# A nanobody against an Aha1-like domain

How can a binder cover a surface where aromatic rings, acidic side chains and backbone groups lie close together? Burying rings is usually favorable, but polar groups stripped of water need new partners. The surface here belongs to an Activator of Hsp90 ATPase homologue 1/2-like C-terminal domain-containing protein from Chloroflexota. All structures and binding effects below come from computer prediction, not laboratory measurement.

Target: MADVEKSRTIRAPIAAVWAALTDVDGIEGWMGVGQVQELDLTIGGRIAFFGDSTTGAFTVIDRPRRLAYTWRQAEWPAGWADSRVEWELSPAAEGTTVRLCHSHFPNEAERVSHDEGWDTYFLDPLQSRLESAD

Starting nanobody: QVQLQESGGGLVQAGGSLRLSCAASGIDLKLAQAAWYRQTPGKQRERIAIIFPFGSTSYVDSVKGRFTISRDDAKNTMYLQMNSLIPEDTAVYYCNLYLPGRGENEDFWGRGTQVTVSS

Co-folded model of the target and the binder:
Amino acid sequence: MADVEKSRTIRAPIAAVWAALTDVDGIEGWMGVGQVQELDLTIGGRIAFFGDSTTGAFTVIDRPRRLAYTWRQAEWPAGWADSRVEWELSPAAEGTTVRLCHSHFPNEAERVSHDEGWDTYFLDPLQSRLESAD
Amino acid sequence: QVQLQESGGGLVQAGGSLRLSCAASGIDLKLAQAAWYRQTPGKQRERIAIIFPFGSTSYVDSVKGRFTISRDDAKNTMYLQMNSLIPEDTAVYYCNLYLPGRGENEDFWGRGTQVTVSS
């Protein structure tokens, strides 16, 4: 089963992209008001989005370059292992290259759903928000 | 122009089933968060079911196990399957789309459809 991998160059400074991924107000500026239930930005700290339907825990916080956390949906059975999300940011000539990798899906249906969902619910609105902030 | 049109309401005996539909136009349903609300006379409108991003669903306790929210992206239509209906489910049911992002929240509402459950 292949990982989901995405890459975008966003016309924004790396610090702005980092804040849009790690600060509650920054995230809700593109994700929507009230869509972050918890964000404890420490290793092992809990994250929760979308009414607690998506939850996880931070595993890497390497500002401003790398952010990783575990990821599960609320209806995943308790015996299923969490999946893993990793963001990697790097400077580019016209902004920031943003790479996303989501791995360890419990099955192919979840991978396919998340492949589309990352563009729809995360990357498209994130890029639109950051590129319109000027 | 966004329009939402509910259908499928009506009168049903207790223990029966109904399927509500909400057809959307002017907005791509998969880009929004989709929910069903209901309102009884004298009470505030309450959210009873929602589809979150990545496909997770949530329900208020009073309908869990009896109602199912779903979405058909090809038809740009959301549904509420309502089983094991009881008189307390009598209400006007509204579909709602919430389009987050971009600094302004946009809520869109249907006109509502009446569901009446007789004992």

Numbering is sequential along each chain rather than by an antibody scheme. Substitutions are always in the binder, and each mutant is compared with the parent sequence, the best design so far.

## CDR2 and its surroundings

What follows from F52L and F54H in CDR2?

Prediction: A large loss. In the parent, binder Phe52 rests on target Phe50, Gly51 and Ser53, while binder Phe54 sits among target Phe50, Trp71, His114, Gly117, Trp118, Tyr121 and Phe122. The mutant has no reliable pose. Smaller, more polar histidine may suit that aromatic pocket poorly, though Leu52 could also be responsible.

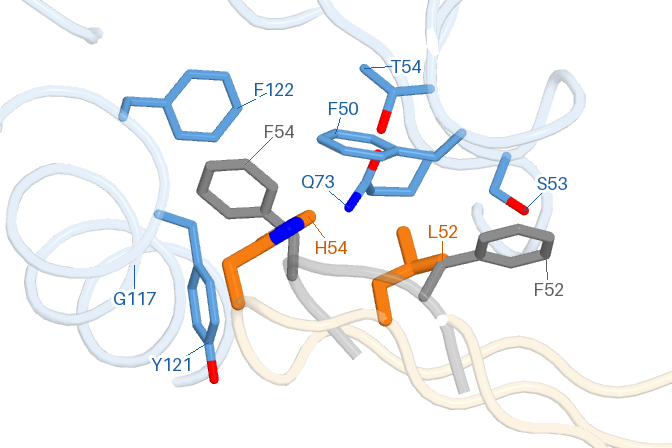
F54H and F52L near target Phe50, Tyr121 and Phe122, with old side chains gray, new ones orange and target residues blue. Dashes in these pictures mark polar contacts in a single prediction; some don't hold up in repeat predictions, and the text doesn't count them.

How do F54L, G55H and S56Y fare?

Prediction: The mutant scores far below the parent and cannot be placed confidently. Leucine lacks the ring that occupies the pocket, and Tyr56 replaces a serine hydrogen-bonded to target Gln73 and Glu75. Histidine may also restrict the backbone at binder position 55.

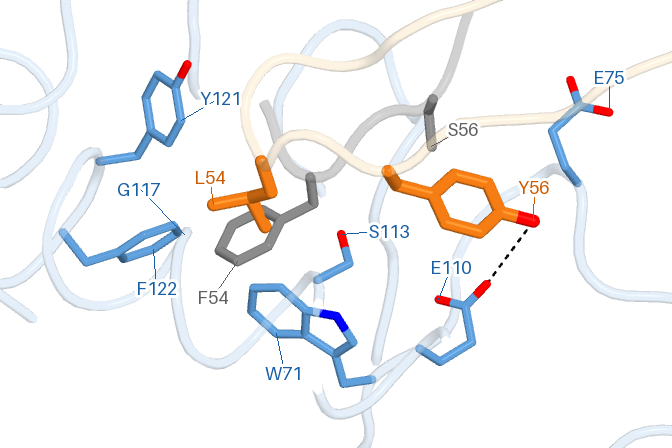
F54L and S56Y with target Trp71, Glu75 and Tyr121.

What about S56L with Y98D and G101F in CDR3?

Prediction: These are strongly disfavored by the calculation, and the pose is uncertain. Leucine cannot make serine's side-chain hydrogen bonds. Binder Tyr98 and Gly101 only graze the target around Gly32, where added charge or bulk may fit badly.

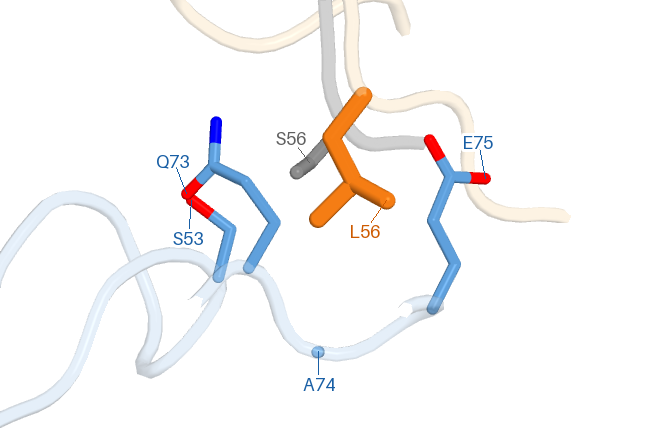
S56L beside target Gln73 and Glu75.

What do F52Y and Y98L do?

Prediction: They give a gain and are carried forward. Binder Tyr52 retains the packing on target Phe50, Gly51 and Ser53, while Leu98 just brushes target Gln35. In the binder framework, Arg71 gains a hydrogen bond to target Tyr121, but Asp73 approaches the like-charged target Glu116. These contacts leave the source of the gain unclear.

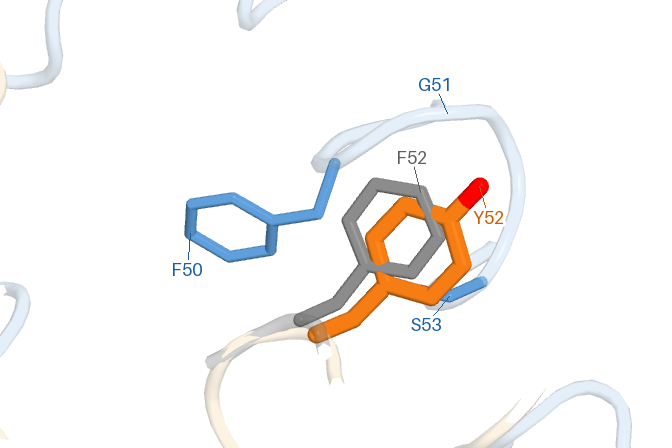
F52Y against target Phe50, Gly51 and Ser53.

## CDR3 and neighboring loops

How does L31K in CDR1 combine with P100I?

Prediction: The mutant scores above the parent and replaces it. Binder Lys31 packs on target Thr120, which leucine hardly reaches. Binder Ile100 lies against target Gln35 and Phe50, whereas proline rests on target Met31, and binder Gly101 now forms a backbone hydrogen bond with Met31. Removing proline may free the loop to settle. The recent framework contacts disappear, as does binder Phe54's backbone bond to target Gln73.

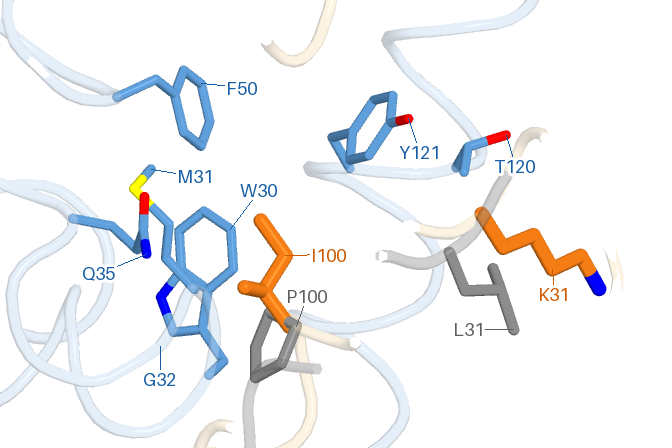
P100I and L31K with target Met31, Gln35, Phe50 and Thr120.

What is the effect of G55N, G101A and R102T?

Prediction: The calculation favors them, and all join the parent sequence. Binder Ala101 keeps the backbone bond to target Met31 and adds packing on target Pro125. Binder Thr102 pairs its backbone with target Trp30, which arginine only skims. Asn55 stays peripheral, so a closer CDR3 fit is a plausible, though not isolated, cause.

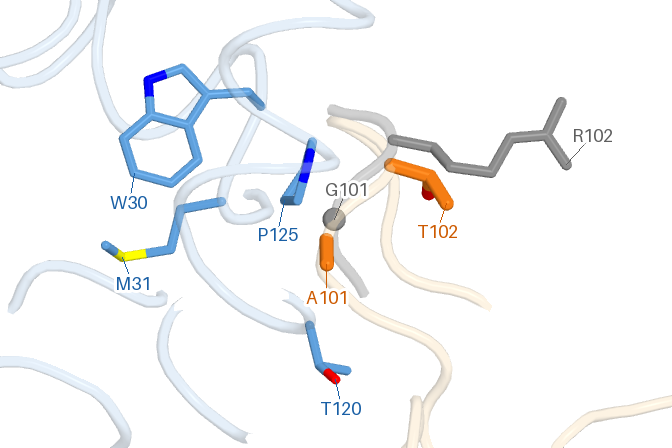
G101A and R102T near target Trp30, Met31 and Pro125.

Where do Q33L, T57I and D107E lead?

Prediction: The mutant scores level with the parent, which is kept. Leucine loses binder Gln33's hydrogen bond to target Gln35, apparently at little net cost. Binder position 57 only grazes target Glu75 with either side chain, and position 107 makes no lasting contact.

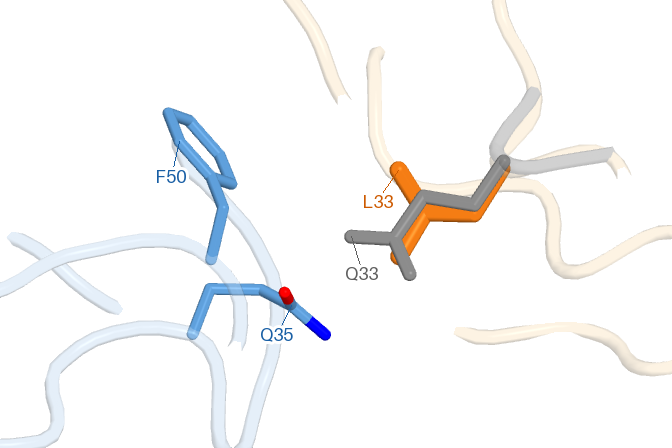
Q33L beside target Gln35 and Phe50.

## Around target Phe50

What happens with Y52F, P53A and F54W?

Prediction: A large loss, with no dependable pose. Binder Pro53 packs on target Phe50 and Tyr121, and alanine offers less surface and rigidity. Tryptophan may also require the pocket contacts to rearrange. Phe52 is a less likely culprit, since the starting design contains it.

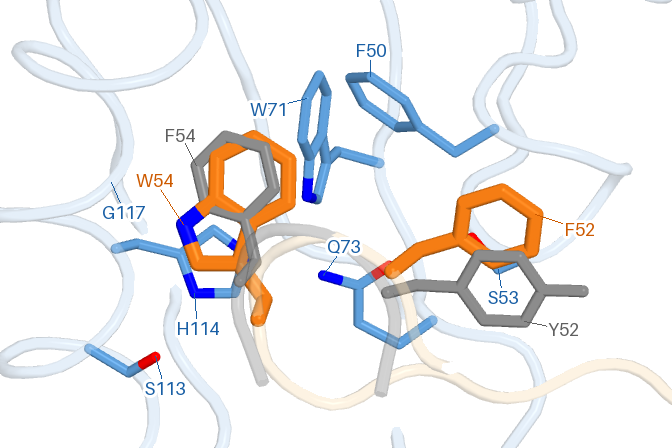
F54W and Y52F with target Phe50, Trp71 and His114.

How do P53V, I100Y and G103M compare?

Prediction: They score far below the parent. Binder Val53 and Tyr100 keep their predecessors' partners, but Met103 trades glycine's backbone bond with target Trp30 for packing on target Gly29 and Val33. Binder Gln33 loses its hydrogen bond, and binder Phe54 loses touch with target Phe50. Extra bulk may displace the loops.

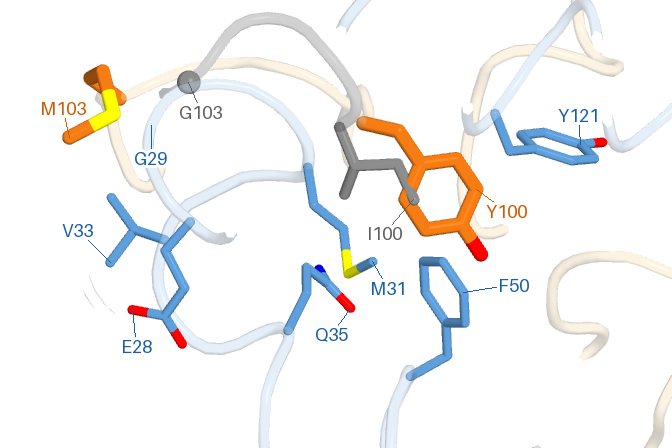
I100Y and G103M near target Gly29, Val33 and Phe50.

What do Q33L and T57I do by themselves?

Prediction: Neither gain nor loss emerges, so the parent stays. The bond to target Gln35 goes again, as do binder Ala101's contacts with target Met31 and Pro125. The matching outcome with and without D107E suggests that substitution matters little.

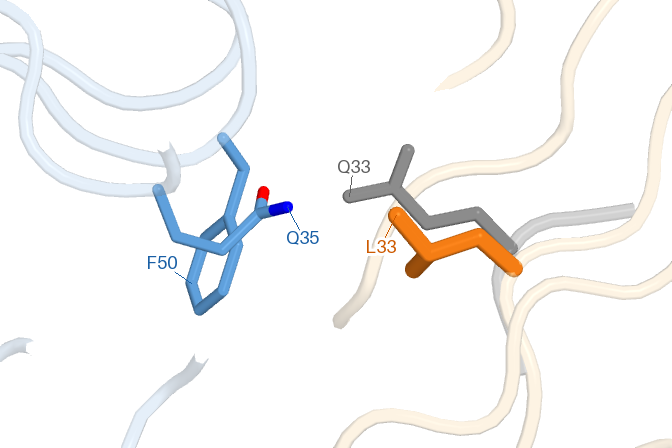
Q33L with target Gln35 and Phe50.

What results from P53G, F54M and N55D?

Prediction: The calculation strongly disfavors this mutant and finds no convincing pose. Glycine may loosen CDR2, methionine replaces a flat ring with a flexible chain, and aspartate brings negative charge near target Glu75. Any of these could contribute.

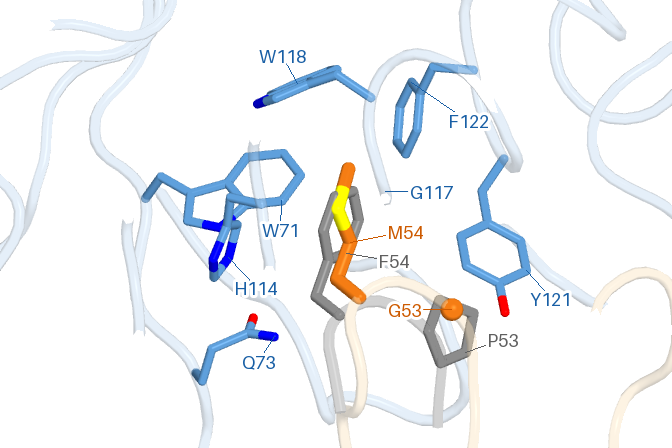
F54M and P53G with target Trp71, Trp118 and Tyr121.

How does the combination Y52I, F54W and S56Y perform?

Prediction: It scores far below the parent. Binder Trp54 occupies the pocket and hydrogen-bonds to target Thr54 and Ser113, while binder Tyr56 bonds to target Trp76 and Glu110. However, Ile52 gives up the packing on target Phe50 and Gly51, and binder Ala101 loses its backbone bond. The new contacts apparently fail to compensate.

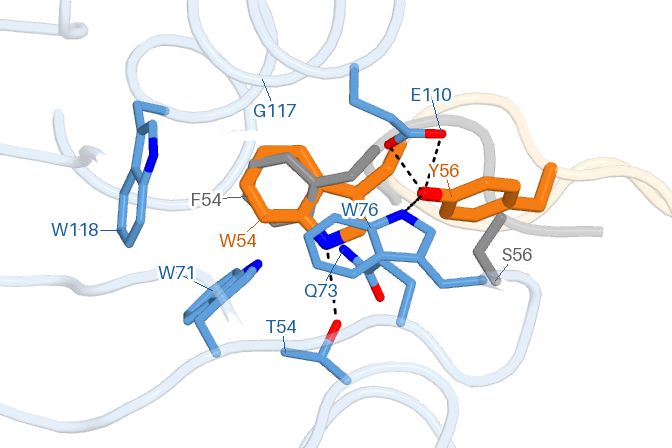
F54W and S56Y with target Thr54, Trp71, Trp76 and Glu110.

## Around target Gln35

What comes of T57I, I100L and D107E?

Prediction: The calculation finds little difference, and the parent is retained. Binder Leu100 packs on target Gln35 and Phe50 but loses isoleucine's contact with target Tyr121, which binder Phe54 picks up. A similar aliphatic side chain seems acceptable here.

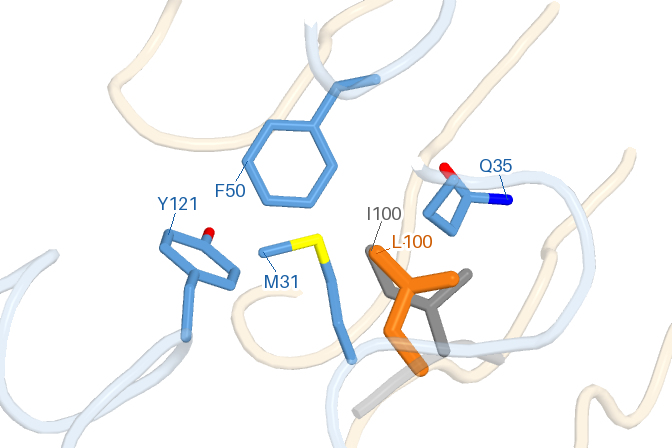
I100L near target Gln35, Phe50 and Tyr121.

What if I100L accompanies Q33R?

Prediction: This mutant scores below the parent. Binder Arg33 finds no steady partner, Leu100 retains only target Gln35, and binder Ala101 loses its contacts. Because other mutants tolerate Leu100 or a missing Gln33 bond, arginine's length or charge is the likelier problem.

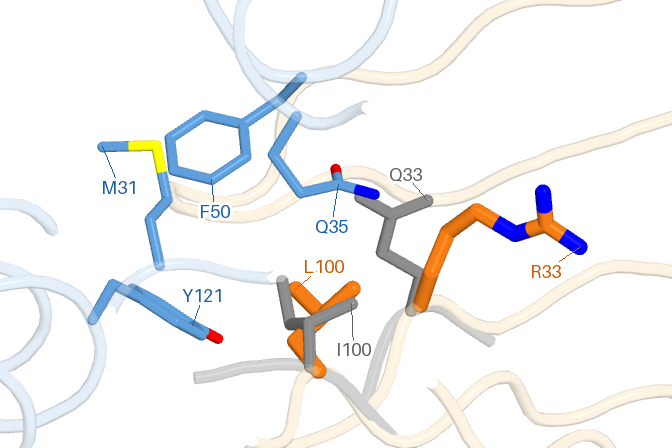
I100L and Q33R with target Gln35 and Phe50.

What follows from L98P, I100K and G103T?

Prediction: A large loss. Binder Lys100 only brushes target Val33 and Gln35, abandoning the rings that isoleucine covers. Pro98 and Thr103 make no stable contact, and the bonds from binder positions 101 and 103 to target Met31 and Trp30 vanish. Added charge and backbone constraints may together unseat CDR3.

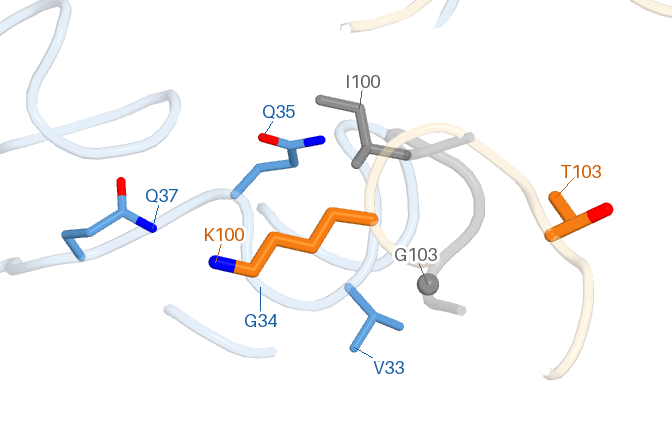
I100K and G103T near target Val33 and Gln35, with the old binder laid onto the new pose.

## The whole interface

The best design carries L31K, F52Y, G55N, Y98L, P100I, G101A and R102T. It scores far above the start, with a confidently predicted interface.

Final sequence: QVQLQESGGGLVQAGGSLRLSCAASGIDLKKAQAAWYRQTPGKQRERIAIIYPFNSTSYVDSVKGRFTISRDDAKNTMYLQMNSLIPEDTAVYYCNLLLIATGENEDFWGRGTQVTVSS

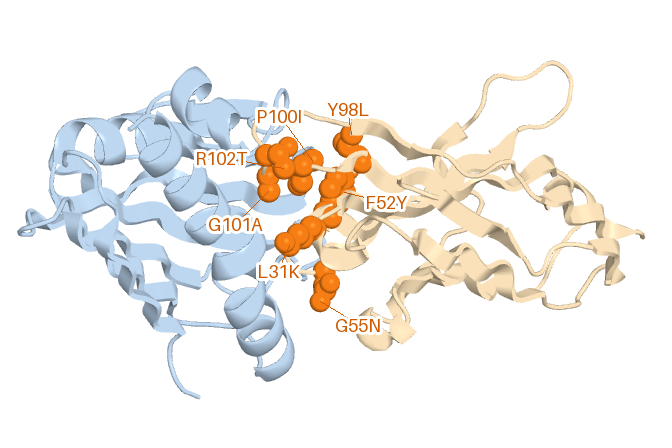
The final complex, with the target pale blue, the binder pale orange and side chains that differ from the start as orange spheres.

In CDR2, the predictions favor an aromatic ring at 52, proline at 53, phenylalanine at 54 in the target's aromatic pocket, and serine at 56 bonding to target Glu75. Every mutant replacing binder Phe54 is strongly disfavored, although each carries other substitutions too.

In CDR3, they favor isoleucine or leucine at 100 against target Gln35 and Phe50, followed by compact Ala101, Thr102 and Gly103, whose backbones pair with target Met31 and Trp30. Binder Asn105 adds a hydrogen bond to target Val33's backbone. In CDR1, Lys30 forms a salt bridge with target Glu116 and Lys31 packs on target Thr120.

Binder positions 57 and 107 appear tolerant, and 33 accepts glutamine or leucine. The predictions argue against combinations placing arginine at 33, lysine at 100, or bulky side chains at 56, 101 or 103.